Interviewer: The target is an archaeal transcriptional regulator of the PadR-like family.

Target sequence: MYDLTGFQRDLLYVVAGLDDPHGLAIKDELEDYYEKEIHHGRLYPNLDTLVEKGLIEKSQRDRRTNEYSTTRRGTREIEARTEWEAGDIDHDG

Starting binder: MSEAEREKIERRRDRARLFGLVLGHAIRTLRANRGKGPAYRRAAAHVRFVRKLYRKAVAKYRAS

The two are predicted to dock like this:
Amino acid sequence: MYDLTGFQRDLLYVVAGLDDPHGLAIKDELEDYYEKEIHHGRLYPNLDTLVEKGLIEKSQRDRRTNEYSTTRRGTREIEARTEWEAGDIDHDG
Amino acid sequence: MSEAEREKIERRRDRARLFGLVLGHAIRTLRANRGKGPAYRRAAAHVRFVRKLYRKAVAKYRAS
């Protein structure tokens, strides 16, 4: 049970759906979805929020590049949310 | 095959399964918003988004 904005949920889906993406891959995927530019000033703070919530992990591949991956909690939250939405279940979050 | 390689293949399979479920729900949501203008368009965009992620996850798993 967690409280995410729509942007943060979409962000979690992208990290979960790509295989250990770096920030640029995440940005490109979201820009394709939204059909508009996503500024780094929006992207990275929201990634950091997902890290703080324990839904994704950030690791440094080299001096310039961070890689992201979904944690078990992040995967389970996607599964649980999908099951609840599919059942048309109202819940207090 | 090493344990690390097996774990990677299993993660890819699990991602593909996950996005199969997410895609199914997205399609049901799209159908539920038929005729609702902006809500229908948002749901349609969401289906395209999730389907693309699903296809990527399946392709990654199959390439394993």

All structures here are computer models, and the effects on binding are predicted from them rather than measured.

For the first round, rate F19Y in the binder: helps, hurts, or neutral?

Designer: It hurts predicted binding badly. The binder's Phe19, on helix 1, lies against the target's Tyr13, Ala16 and Gly17. Tyrosine keeps those contacts and adds a hydrogen bond to the Tyr13 backbone, so the contacts don't explain the loss. Perhaps the spot is too tight for an added hydroxyl. The start remains the running best.

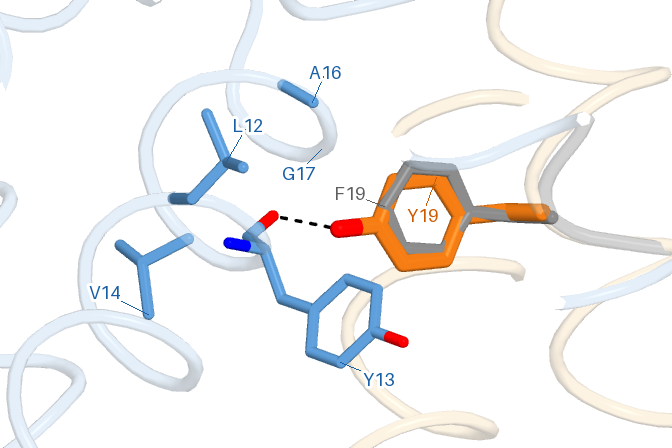
F19Y near the target's Tyr13, Ala16 and Gly17, with the old side chain gray, the new one orange and target residues blue. Each close-up shows one of several predicted models, with close polar atoms joined by dashes; some don't hold up in repeat predictions, and the text doesn't count them.

Interviewer: Would L18K hurt how this binder sticks to the target?

Designer: Yes, it's predicted to hurt a great deal. The binder's Leu18 rests on the target's Ile78 and Glu79. Lysine reaches the target's Thr75 and forms a salt bridge with Glu79, but leaves Ile78. A charge pair is apparently a poor trade for that hydrophobic contact, so leucine stays.

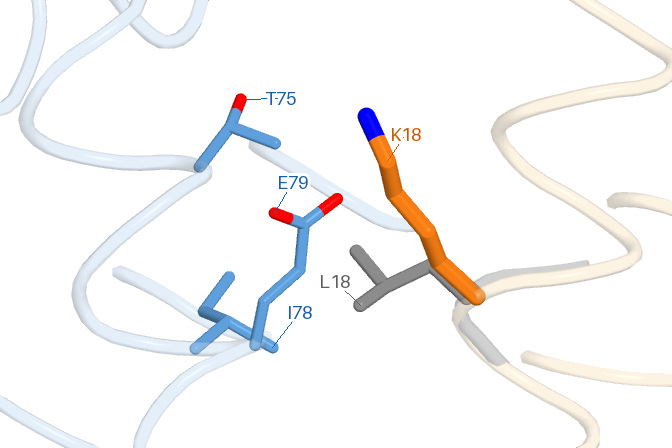
L18K beside the target's Thr75, Ile78 and Glu79.

Interviewer: Consider L18F with F49I. Do they raise, lower, or preserve binding?

Designer: They lower predicted binding sharply. The binder's Phe49, on helix 2, normally sits among the target's Asp10, Tyr13, Val14 and Tyr33. This variant can't be placed reliably, so there are no new contacts to interpret. Extra bulk at position 18, the lost ring at 49, or both could be responsible. Neither change is kept.

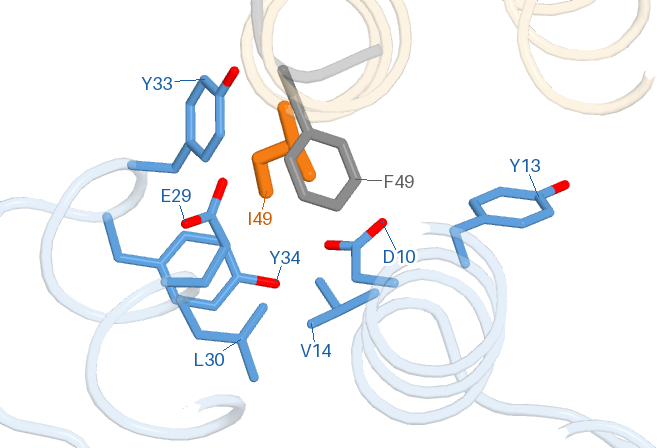
F49I with the target's Asp10, Tyr13, Val14 and Tyr33.

Interviewer: How would you rate F49E on its own?

Designer: It hurts severely in the prediction and is dropped. Again, no trustworthy bound arrangement emerges. My inference is that a carboxylate suits neither the target's hydrophobic patch around Val14 nor its negatively charged Asp10.

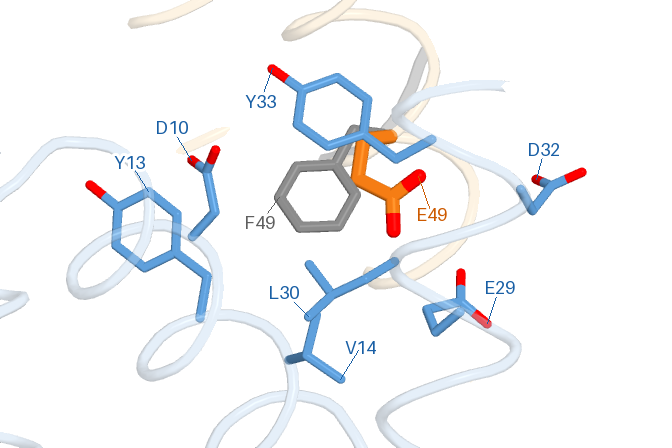
F49E, laid onto the earlier design's pose, near the target's Asp10, Tyr13, Val14 and Tyr33.

Interviewer: Would F19L together with K60A hurt?

Designer: No, the pair should help, actually. The binder's Leu19 keeps the target's Ala16 and Gly17 while giving up Tyr13, and Ala60 touches the target's Asp19 as lysine did. The binder's Leu53 also picks up the target's Leu18. A smaller residue at 19 may fit better against that helix, consistent with the tyrosine result, but neither change is isolated. Both enter the running best.

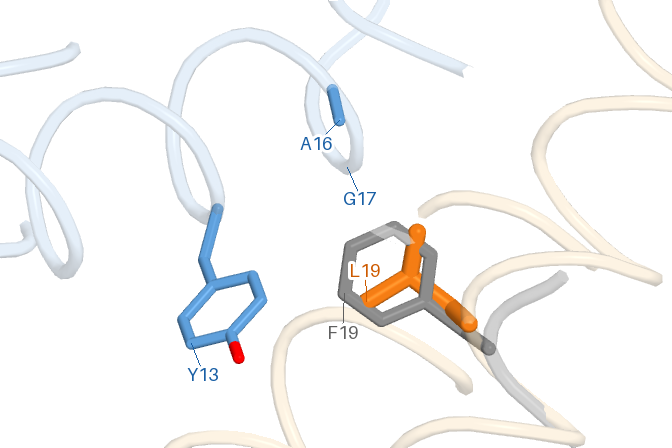
F19L against the target's Tyr13, Ala16 and Gly17.

Interviewer: Take H25R, A45N and H46M together. Is binding raised, lowered, or preserved?

Designer: Raised, by prediction, and all three carry forward. At binder position 25, arginine replaces a hydrogen bond to the target's Glu85 with a salt bridge and stays against Thr82, though it approaches the target's like-charged Arg81. The binder's Asn45 only grazes the target's Tyr33, as alanine did. Met46 trades histidine's contact with the target's Tyr13 for glancing ones with Arg9, Asp10 and Tyr33. The salt bridge is a tempting explanation, but no single change can take the credit.

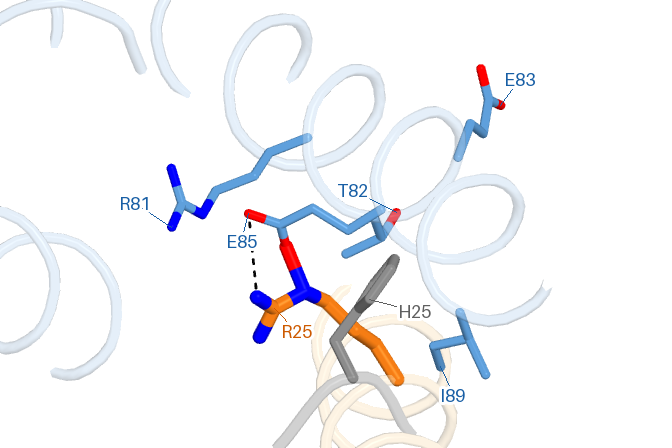
H25R near the target's Arg81, Thr82 and Glu85.

Interviewer: Rate R12K plus K52Y: helps, hurts, or neutral?

Designer: Hurts, with a large predicted loss. The binder's Arg12 forms a salt bridge with the target's Asp19, which lysine scarcely reaches. At binder position 52, tyrosine still leans on the target's Glu29 but loses lysine's salt bridges to Glu29 and Asp32. Either loss could matter, and the running best stands.

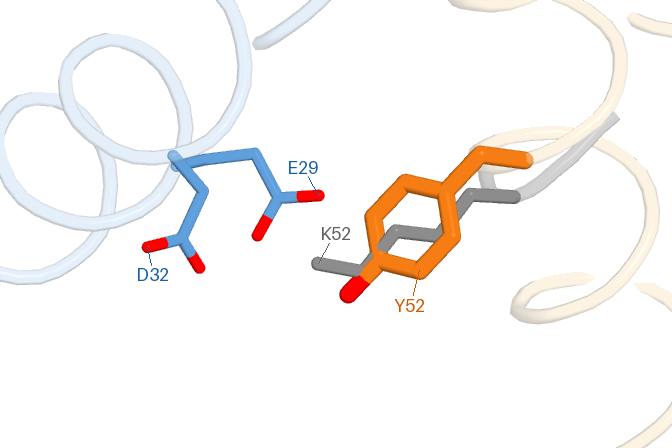
K52Y beside the target's Glu29 and Asp32.

Interviewer: Would K52Y hurt by itself?

Designer: Yes, it's predicted to hurt heavily even with the binder's Arg12 intact, so it is discarded. Here tyrosine donates a hydrogen bond to the target's Glu29, but that seems no substitute for a positive charge shared between Glu29 and Asp32.

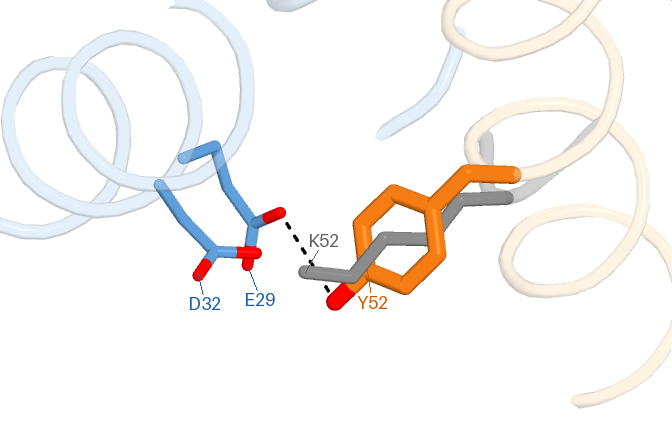
K52Y as a single change, with the target's Glu29 and Asp32.

Interviewer: Consider R12A with R25E. Do they raise, lower, or preserve binding?

Designer: They roughly preserve it in the model. The binder's Ala12 loses the bridge to the target's Asp19. Glu25 still lies against the target's Thr82 and Glu85, but now faces Glu85 with a like charge. The binder's Arg15 settles against Asp19, which may compensate. Neither lost bridge looks essential, but with no gain, both arginines stay.

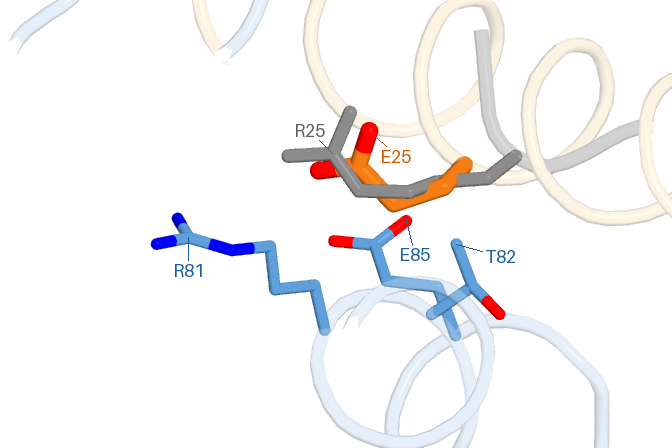
R25E near the target's Arg81, Thr82 and Glu85.

Interviewer: What's your rating for K52M?

Designer: It hurts predicted binding, though less than tyrosine does. Methionine is long and flexible like lysine, yet it only brushes the target's Glu29 and bridges to neither Glu29 nor Asp32. That again points to the charge, and the binder keeps Lys52.

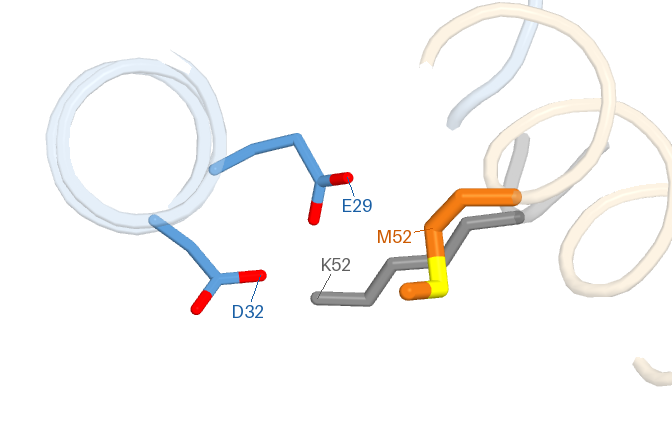
K52M beside the target's Glu29 and Asp32.

Interviewer: Would L18V weaken the binder's hold?

Designer: No, it's expected to strengthen it, and it joins the running best. Valine touches the target's Thr75, Ile78 and Glu79, just as leucine does by this stage. Elsewhere, the binder's Lys8 and Arg11 gain salt bridges to the target's Asp20 and Glu57, and its Arg15 gains a hydrogen bond to the target's Ser69. Some packing is lost at binder positions 19, 25 and 49. The shorter hydrophobic side chain may let helix 1 settle differently, bringing those polar partners together.

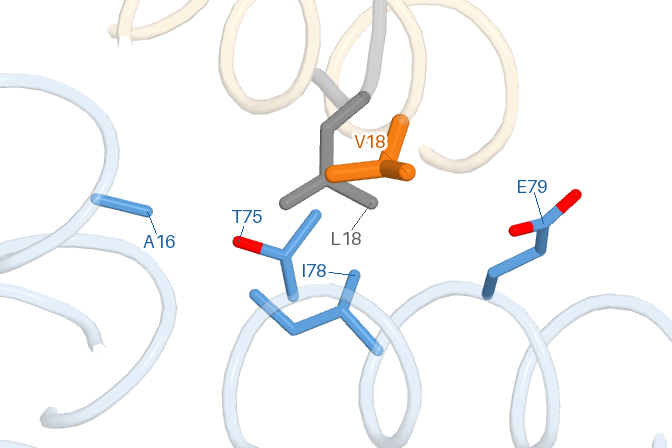
L18V among the target's Ala16, Thr75, Ile78 and Glu79.

Interviewer: Now E10L, L21M and R48K. Does binding rise, fall, or hold?

Designer: It holds about level in the prediction. The binder's Leu10 gives up a salt bridge to the target's Arg72, and Lys48 loses a faint contact with the target's Glu35. Met21 keeps the target's Glu79 and extends to Glu83. These effects may be small or may cancel, and none of the changes is adopted.

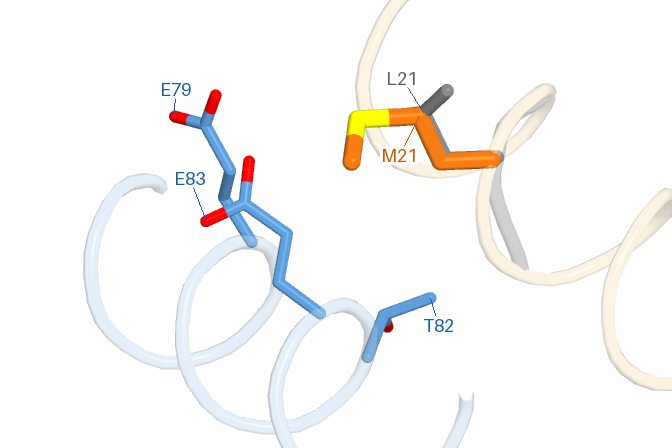
L21M near the target's Glu79, Thr82 and Glu83.

Interviewer: Rate D14L with L53R: helpful, harmful, or neutral?

Designer: Very harmful to modelled binding, so both are dropped. The binder's Asp14 only skims the target's Arg72 and Thr75, and leucine there makes no lasting contact. The binder's Leu53, however, nestles among the target's Tyr13, Val14, Gly17, Leu18 and Glu29. Arginine keeps Gly17 and pairs with Glu29, but abandons the hydrophobic residues. The binder shifts, and its Lys8, Arg11 and Arg12 lose their salt bridges. I suspect L53R, though this round doesn't isolate it.

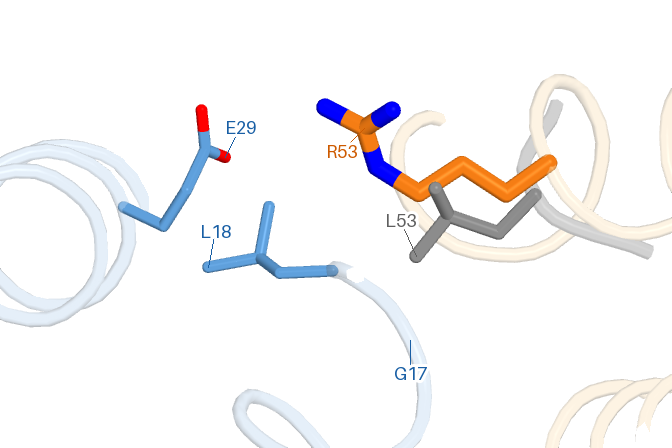
L53R, with the old binder laid onto the new pose, near the target's Gly17, Leu18 and Glu29.

Interviewer: Would going back to histidine with M46H hurt?

Designer: No, likely no real effect on predicted binding. Histidine makes a hydrogen bond to the target's Tyr33 in place of methionine's light contacts with Arg9, Asp10 and Tyr33. Such a bond may merely replace one to water. The running best keeps Met46.

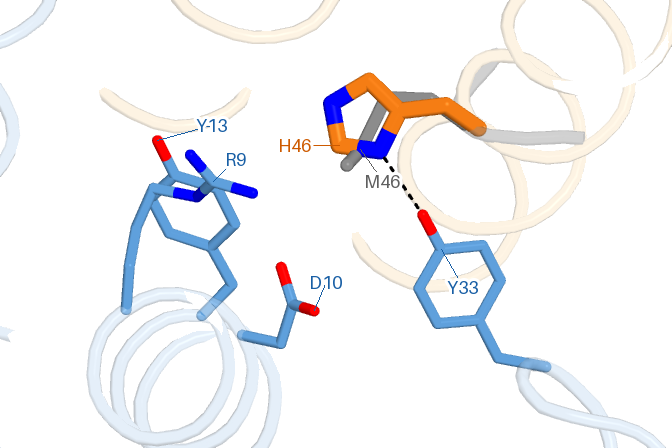
M46H with the target's Arg9, Asp10, Tyr13 and Tyr33.

Interviewer: Consider another reversal, R25H. Does it raise, lower, or preserve binding?

Designer: It's predicted to preserve it, more or less, so Arg25 stays. Histidine loses the salt bridge to the target's Glu85 but rests against Thr82, Glu85 and Ala86, while the binder's Val18 loses touch with the target's Glu79. Neither this reversal nor M46H undoes the earlier three-change gain. A45N is not isolated either, so that gain remains unexplained.

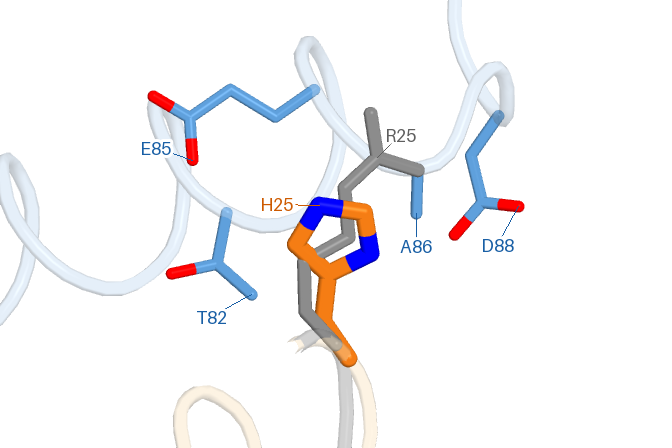
R25H beside the target's Thr82, Glu85 and Ala86.

Interviewer: How does D14E rate?

Designer: Neutral, as computed. The binder's Asp14 is at the fringe of the target's Arg72 and Thr75, and glutamate only grazes Thr75. The charge is the same and the extra length gains little, so aspartate stays.

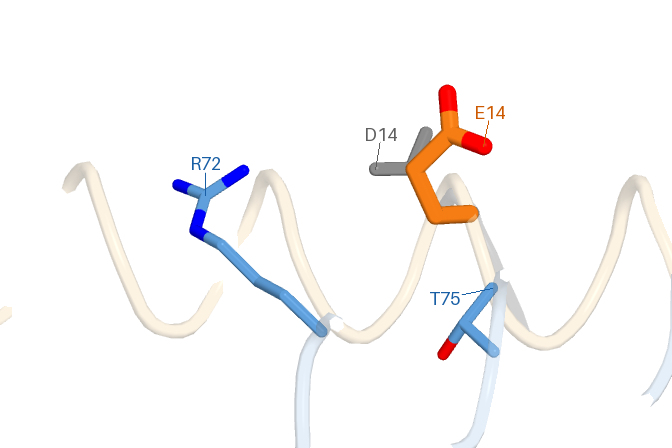
D14E near the target's Arg72 and Thr75.

Interviewer: Would R12Y, D14L and R15M together hurt how the binder sticks?

Designer: Yes, they're predicted to hurt greatly. The binder's Arg15 forms salt bridges with the target's Asp19 and Asp20, and hydrogen bonds with Ser69 and the Thr70 backbone. Methionine retains only its contact with the target's Ala16. The binder's Tyr12 swaps a salt bridge to Asp19 for a hydrogen bond and packing, Leu14 hardly meets the target's Thr75, and Arg11 loses its bridge to the target's Glu57. Since losing Arg12 is tolerated in an earlier pair, R15M is the likeliest cause, though that is an inference. None is kept.

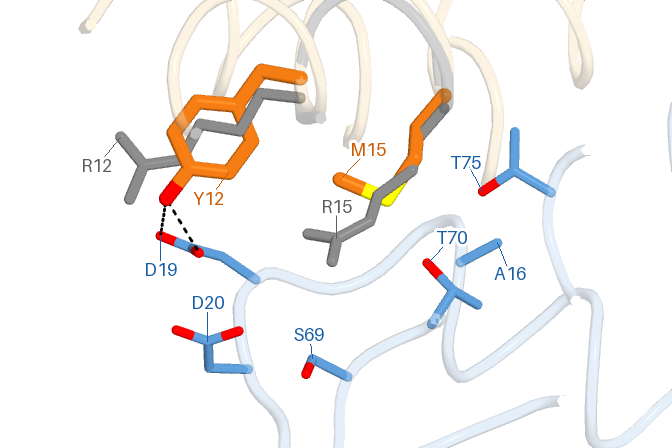
R15M and R12Y with the target's Ala16, Asp19, Asp20, Ser69 and Thr70.

Interviewer: Which design comes out best overall?

Designer: The one carrying L18V, F19L, H25R, A45N, H46M and K60A. It is predicted to bind far better than the start, and its interface is modelled with confidence.

Final binder: MSEAEREKIERRRDRARVLGLVLGRAIRTLRANRGKGPAYRRAANMVRFVRKLYRKAVAAYRAS

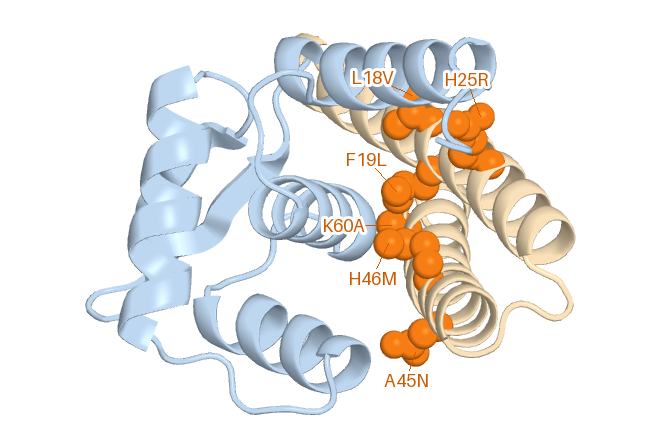
The whole final complex, with the target pale blue, the binder pale orange and side chains that differ from the start as orange spheres.

Interviewer: So what does this target want from a binder?

Designer: The predictions favor a hydrophobic center bordered by positive charges. On binder helix 1, they favor modest nonpolar side chains: valine at 18 against the target's Thr75, Ile78 and Glu79, and probably leucine at 19 against its Ala16. On helix 2, they favor keeping Phe49 and Leu53 over the patch around the target's Val14.

Among the charges, the clearest case is the binder's Lys52, facing the target's Glu29 and Asp32. The binder's Arg15, facing the target's Asp19 and Asp20, also looks important, although the evidence for it, as for Leu53, comes from combined changes. Binder positions 25 and 46 are more forgiving, and 14 accepts either acidic residue.

The predictions argue against a charge at binder position 18, 49 or probably 53, tyrosine at 19, and an uncharged residue at 52 or probably 15. They do not favor gaining a salt bridge at the cost of the central hydrophobic packing.